Side-chain substitutions in a nanobody against a HIT domain-containing protein

The target was a HIT domain-containing protein from Alphaproteobacteria.

Target sequence: MFELHPTLANDTVEITRLSLCRVLLIRDKTYPWIVLVPQQDGLRDLDDLNETDRIQVMSEIDHVSKTLKSLFKPYKINVAALGNVVEQLHIHVIARFQDDAAWPAPIWGVGPLEDYADTDRDLLVVKLQEKLNKIAVL

Starting nanobody, numbered sequentially along the chain: QLQLVESGGGLVQAGGSLRLSCTASGSAYYMGWFRQGPGKEREFVAVINVESGRTYYVDSVKGRFTISRDNAKNTLYLQMNSLKSEDTAVYYCAADVSGYTLNIYWGKGTRVTVSS

A model of the two together, with the target as the first chain:
């Protein structure tokens, strides 16, 4: 039975669920920062997914990337599957700007996390839900 | 600069209904309702995408509250049915005027008290 890792649950709010992945917003307004979690039990690394599901995950990463581009107009998207502390498979999709706090470095370990104000987060989640569900590719 | 004026608050018995209105002085991409109960933080209730008409609700009000909008009058509504004591709050109209990020304007609020 799939269960979201407690650390991921604590550090995020759920935006929506796509065909395979749960789509989560990281509680850090410094970066538009999405995490995709494939909803299968026992996954640690991308190679634990079968070929069909790996293709589906890439399609869902693409969908999230385009959504972030549409909403935030970033300079680049970063995609990473780093899981040394939280070993449950999760994929970061992050909008990056040339003037963001970590540029040009990866965002890991740069500065303190700054949560969204609750009202801002709730409206942002609605906007993200709407854009992600606009074209439902199953 | 966007002005939002709420109306329709009042005292109502549990199980009753109330309709809130919010008139906006200008255009927004999203309009919605938030509420702040006694000793609580302001919480999301409902929002409508002005262009598409799509609506989103917090789970605790689904099936009881309906958000709607009259485009001609630039007026947002919240129909509240089957009211419970936990719905007692100041209800705030909100409007997001940014297509990309967030730029939220707030009304002054209208008080709803649900008596048992």
């Amino acid at each position: 039975m799939f269960e979201l890792h407690p650390t991921l649950a604590n550090d995020t709010v759920e935006i929506t669920r796509l065909s395979l992945c749960r789509v989560l917003l990281i509680r850090d307004k410094t970066y538009p920062w999405i995490v995709l979690v494939p909803q299968q039990d026992g996954l640690r690394d991308l190679d634990d997914l079968n070929e069909t599901d790996r293709i589906q995950v890439m399609s869902e990463i693409d969908h999230v990337s385009k959504t972030l581009k549409s909403l935030f107009k970033p300079y680049k998207i970063n995609v990473a599957a780093l899981g040394n502390v939280v070993e449950q498979l999760h994929i970061h999709v992050i909008a990056r700007f040339q003037d963001d706090a970590a540029w040009p470095a990866p965002i890991w370990g740069v500065g303190p996390l700054e949560d969204y104000a609750d009202t801002d987060r709730d409206l942002l989640v609605v906007k993200l839900q709407e854009k992600l569900n606009k074209i439902a590719v199953l | 600069q966007l002005q939002l004026v709420e109306s329709g608050g009042g005292l109502v018995q549990a199980g009753g209904s109330l309709r809130l209105s919010c008139t906006a002085s200008g255009s927004a991409y999203y309009m919605g309702w938030f509420r702040q109960g006694p000793g609580k933080e302001r919480e999301f209730v409902a929002v409508i995408n002005v262009e598409s008409g799509r609506t989103y609700y917090v789970d605790s009000v689904k099936g009881r509250f309906t958000i709607s909008r009259d485009n001609a009058k630039n007026t947002l509504y919240l129909q509240m049915n089957s009211l419970k004591s936990e719905d007692t709050a100041v209800y705030y109209c909100a409007a997001d005027v940014s297509g990309y990020t967030l730029n939220i304007y707030w009304g002054k609020g209208t008080r709803v008290t649900v008596s048992s």

All structures and binding effects described here were computed, and none was measured.

The first mutant, I104L, showed a loss in predicted affinity relative to the starting nanobody, which served as the initial template. I104 had rested against target L123, whereas the mutant could not be placed on the target with confidence. Leucine is as hydrophobic as isoleucine but branches farther from the backbone, so shape may have mattered in this sequence. The template was kept.

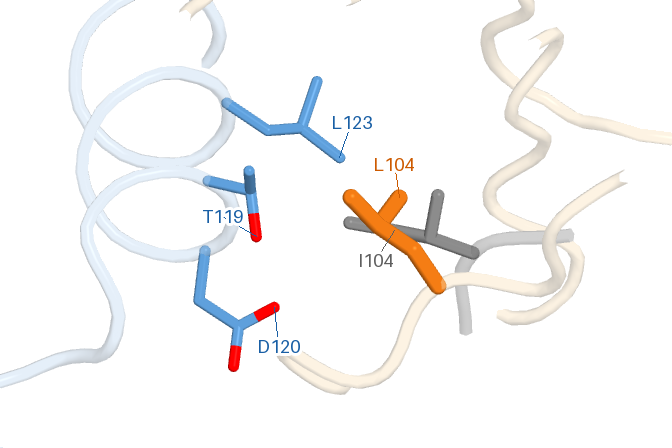
I104L beside target T119, D120 and L123, with the old side chain in gray, the new one in orange and target residues in blue. Only one of the repeated predictions is pictured each time, with dashes for its possible hydrogen bonds; the text goes by what most predictions agree on, which may be fewer bonds.

Computationally, the mutant carrying T101G bound far less favorably than the template and was set aside. T101 had made a backbone hydrogen bond with target K127, and no reliable binding geometry emerged after the substitution. Glycine retains the backbone atoms needed for such a bond, so that contact alone did not explain the loss.

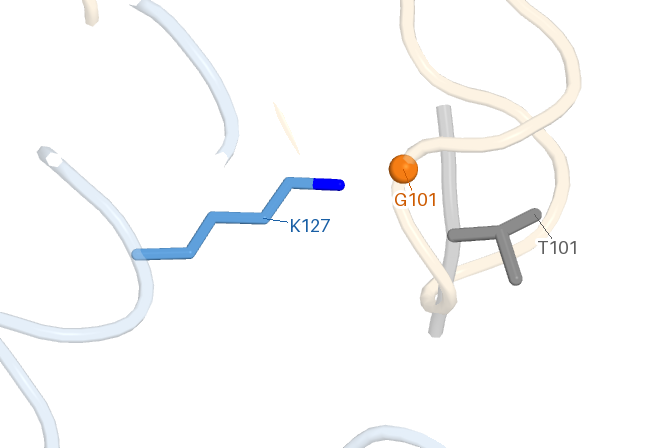
T101G with target K127.

Introducing R54S and G99S together raised the predicted affinity, and this mutant became the template. Before and after, binder position 54 only grazed target E130, and position 99 only grazed target L71 and K127. The visible gain lay elsewhere, in a new hydrogen bond from binder Y56 to target E130. The benefit may therefore have been indirect, and it could not be assigned to either substitution alone.

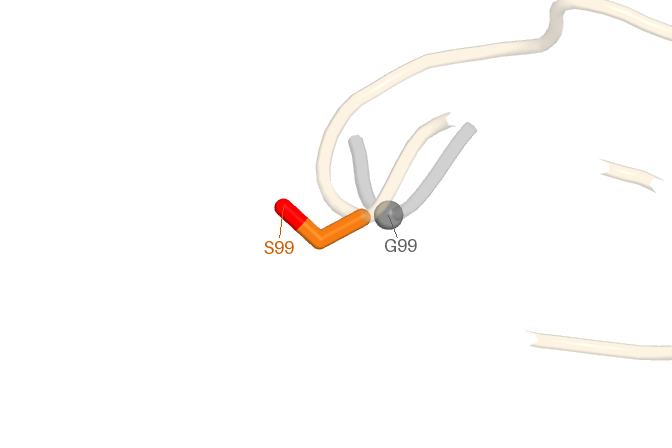
G99S, with no target residue near enough to be drawn.

All told, the mutant with S54N and D96E was predicted to bind far more weakly, and the template stood. S54 had scarcely reached target E130, but D96 had lain against target L123 and formed a salt bridge with target K127. The mutant had no dependable placement. Glutamate keeps the negative charge but adds a methylene group, which may have spoiled the geometry of the ion pair, although S54N could also have contributed.

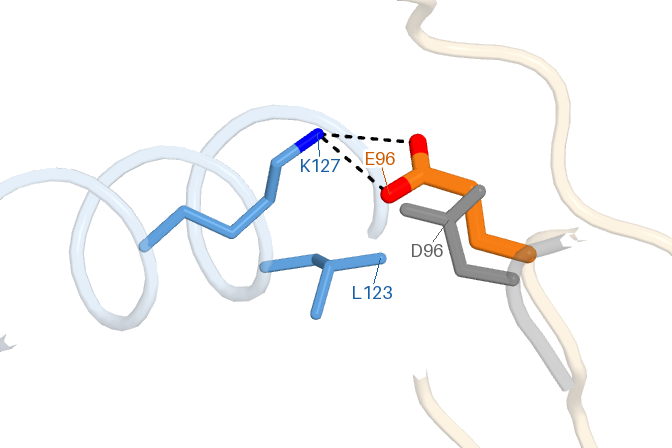
D96E with target L123 and K127.

The combination of Y56K and L102H gave a large loss in computed affinity and was discarded. Y56 had contacted target V126 and E130, hydrogen bonding to the latter, while L102 had sat against target D120 and L123. The new complex was too uncertain to interpret. Both substitutions put more polar groups where a ring or an aliphatic chain had covered helical target surface, a plausible cost in either case.

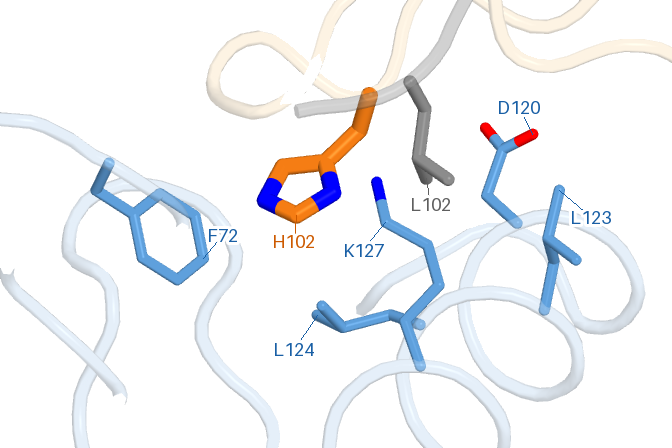
L102H among target F72, D120, L123, L124 and K127.

Made on the template containing S54 and S99, T101G bound more favorably than that template in the calculations and was carried forward. T101 had leaned on target F72 and made a backbone hydrogen bond with target K127. G101 gave up the F72 contact, kept the K127 bond and added a backbone-to-backbone hydrogen bond with target L71, while binder S98 lost its backbone bond to K127. Removing the side chain probably let the loop approach the target main chain. Since the same substitution had fared badly in the starting nanobody, its effect appeared to depend on the surrounding sequence, perhaps on whether nearby position 99 was also a flexible glycine.

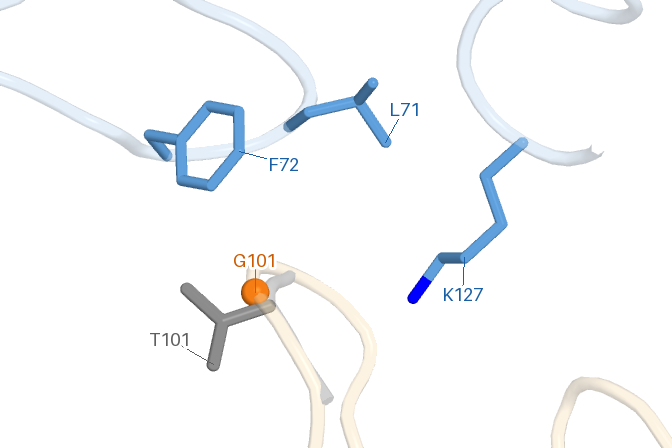
T101G with target L71, F72 and K127.

Introducing Y56R and L102F sharply lowered the predicted affinity, so neither was retained. In the template, Y56 met target V126 and E130, and L102 met target D120 and L123; the mutant yielded no trustworthy arrangement for comparison. Arginine could in principle pair with a glutamate, and phenylalanine is hydrophobic like leucine. The result suggested that suitable charge or polarity did not make up for altered shape at one or both sites.

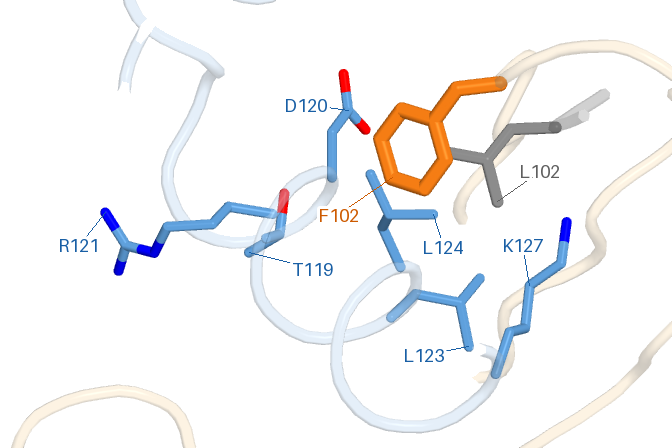
L102F among target T119, D120, R121, L123, L124 and K127.

Overall, the mutant with D96E and G101F was expected to bind much more weakly, and it was dropped. D96 had supplied the salt bridge to target K127, and G101 the backbone bonds to target L71 and K127. The fate of these bonds could not be modelled reliably. A phenyl ring may have crowded the close approach of the two backbones, but D96E had already appeared in one poor mutant and could have been responsible.

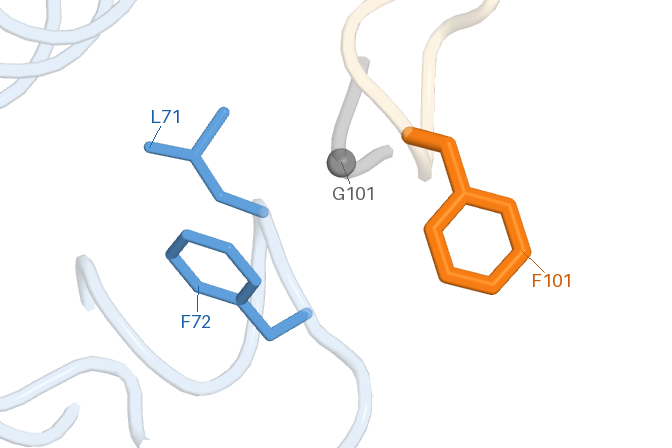
G101F with target L71 and F72.

The pairing of S54G and S99Q produced a gain in predicted affinity and became the new template. S54 had brushed target E130, whereas G54 made no persistent contact. Conversely, S99 had no lasting contact in the preceding template, whereas Q99 just reached target L71. These marginal changes at the edge of the interface did not account for the improvement.

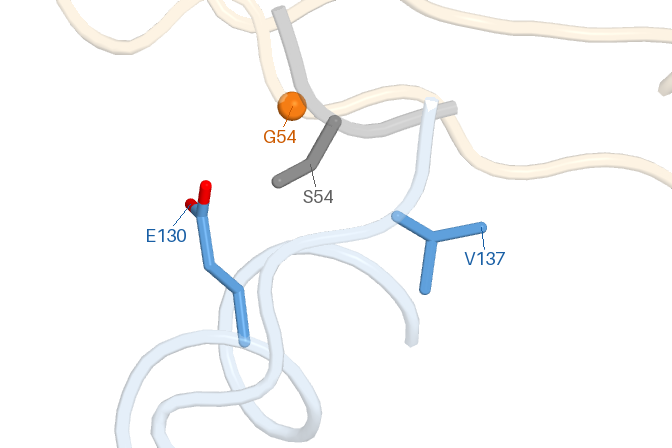
S54G with target E130 and V137.

In the calculations, the mutant carrying T55I and Y100I bound less favorably than the template, which was retained. Binder position 55 had no regular contact with the target in either form. Y100 had spread across target L71, F72 and K73, where a helix gives way to a loop, but I100 reached only F72 and K73. The smaller side chain may have covered this patch less well, and a regained backbone hydrogen bond between binder S98 and target K127 evidently did not compensate. An effect of T55I could not be excluded.

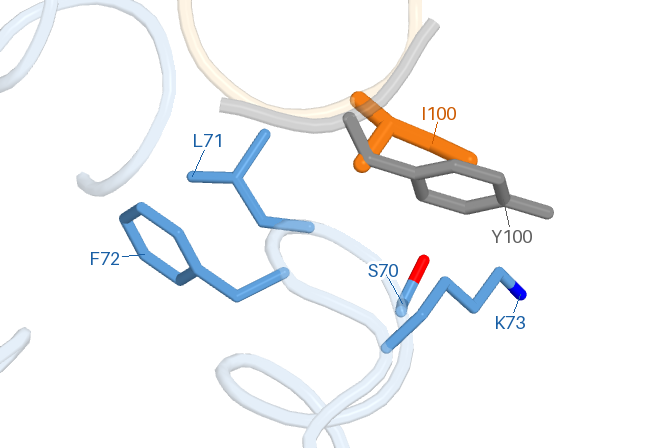
Y100I with target S70, L71, F72 and K73.

Introducing S52N and Y56R greatly reduced the modelled affinity, leaving the template unchanged. Binder position 52 remained at the fringe of target E130. R56 still lay against target V126, but it exchanged the tyrosine's packing and hydrogen bond with E130 for equivalent contacts with target Q129. Thus the positive side chain did not pair with the nearby carboxylate, and the weaker hold on E130 was a likely, though not isolated, cause of the loss.

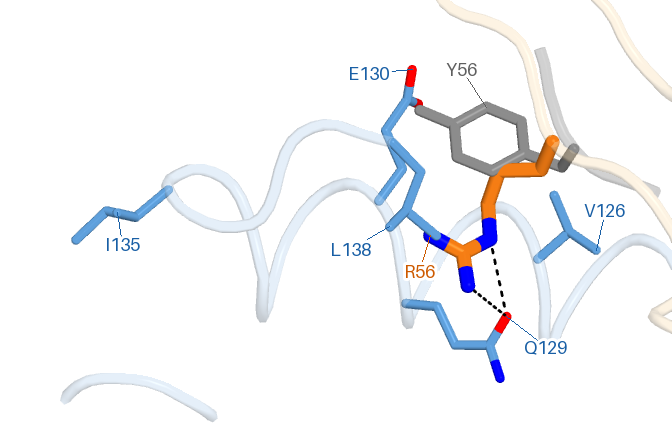
Y56R among target V126, Q129, E130, I135 and L138.

Taken together, V47Y and N49Y gave a mutant predicted to bind far more weakly, and it was not kept. V47 had made a hydrophobic contact with target V126, and N49 had both touched and hydrogen bonded to target E130. No convincing complex was obtained with the two tyrosines, which may have been too bulky for sites previously filled by short side chains.

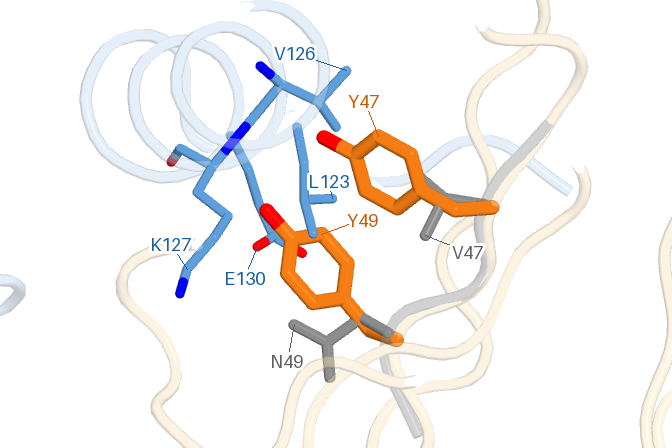
V47Y and N49Y, superimposed on the template's pose, with target L123, V126, K127 and E130.

I104L, evaluated on the current template, showed essentially no change in predicted affinity and was not adopted. I104 now contacted both target D120 and L123, while L104 kept only L123. Preserving that hydrophobic contact seemed sufficient here, although the same substitution had been unfavorable in the starting nanobody.

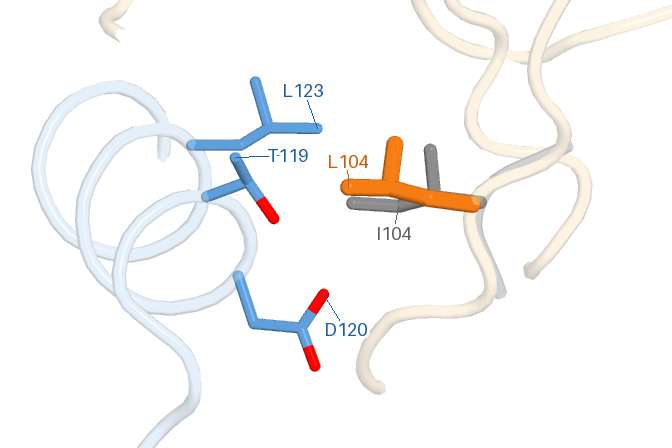
I104L with target T119, D120 and L123.

Computationally, the mutant carrying T55K and I104H bound much less favorably than the template and was rejected. T55 had lacked a stable target partner, whereas I104 had lain against target D120 and L123. The mutant's position on the target was uncertain. A polar imidazole would be a poorer neighbor for L123 than either aliphatic side chain, though its effect was not separated from that of the added lysine.

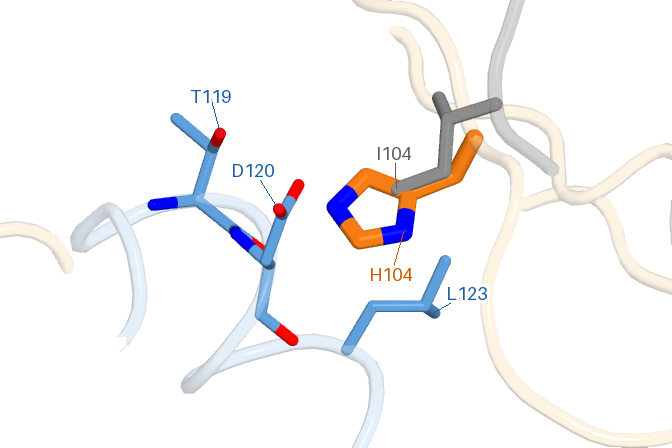
I104H with target T119, D120 and L123.

Introducing V47Y alone lowered the predicted affinity by a wide margin, so valine was retained. Y47 contacted target V126 just as V47 had, and the identity of the partner therefore did not explain the loss. The larger ring probably fitted poorly against the helix. This single substitution also showed that V47Y could have been enough to account for the earlier result with N49Y.

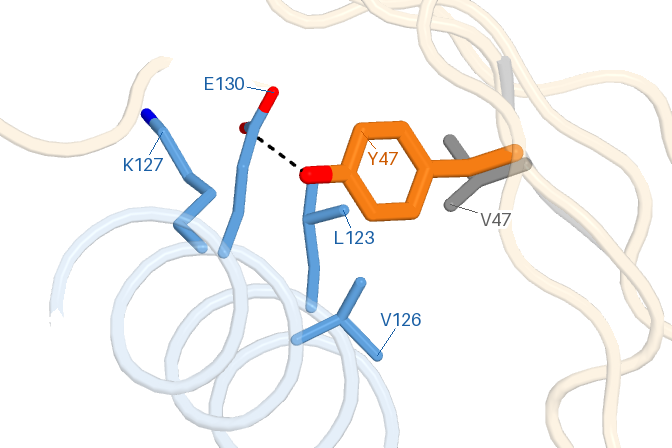
V47Y with target L123, V126, K127 and E130.

All told, the mutant with G53D and D96N was computed to bind far more weakly, and the template was kept. G53 had made no consistent target contact, while D96 had contacted target L123 and paired with target K127. The mutant could not be positioned reliably. Asparagine resembles aspartate in size but lacks the charge needed for a salt bridge, a reasonable explanation, although replacing a loop glycine could also have done harm.

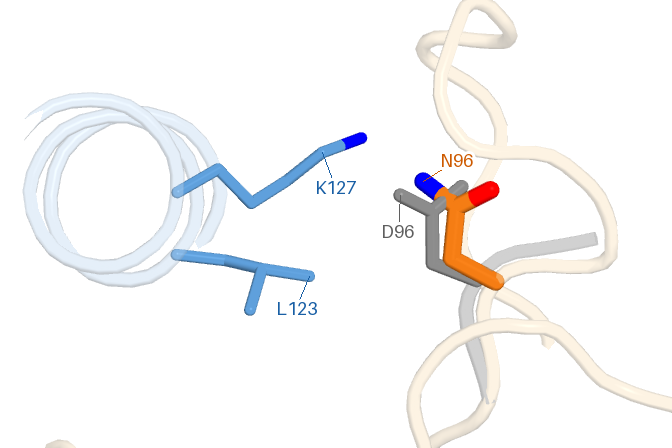
D96N, superimposed on the template's pose, with target L123 and K127.

The best design overall was the template established by S54G and S99Q. It differed from the starting nanobody by R54G, G99Q and T101G, was predicted to bind far better, and had a confidently modelled interface.

Final sequence: QLQLVESGGGLVQAGGSLRLSCTASGSAYYMGWFRQGPGKEREFVAVINVESGGTYYVDSVKGRFTISRDNAKNTLYLQMNSLKSEDTAVYYCAADVSQYGLNIYWGKGTRVTVSS

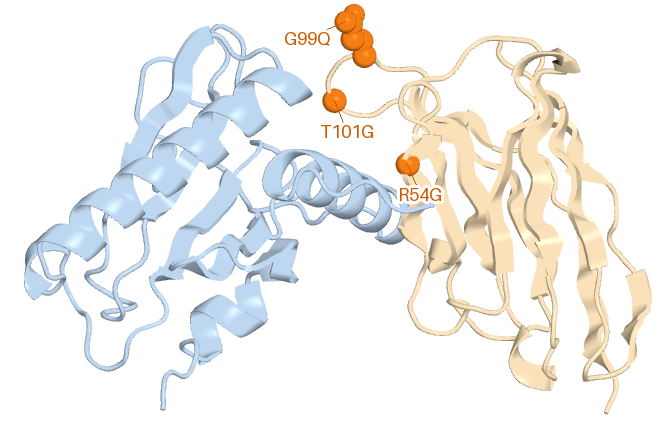
The whole final complex, with the target in pale blue, the binder in pale orange and the side chains that differ from the start as orange spheres.

The predictions favored a binder that covered the target's helical face from T119 to E130 with closely fitted side chains. Binder F34, R42 and W106 met target T119, and binder F44 met target D122 and V126, though none of these was varied. Aliphatic residues at binder positions 102 and 104 suited the surface around target L123, and a compact valine at position 47 suited target V126. The charged end of this face was served by the short, acidic binder D96 opposite target K127, and by neutral hydrogen bond donors, binder Y30, N49 and Y56, around target E130. At target L71 to K73, the favored arrangement was a broad aromatic residue at binder position 100 followed by glycine, the latter helping only after positions 54 and 99 had changed.

The clearest thing to avoid, according to the predictions, was the bulk of tyrosine at binder position 47. Evidence from paired substitutions also weighed against lengthening or neutralizing D96, replacing Y56 with a basic residue, shrinking Y100, and placing rings at binder positions 101, 102 or 104. The predicted gains came from adjusting peripheral residues and a loop's backbone contact while leaving the central side chains intact.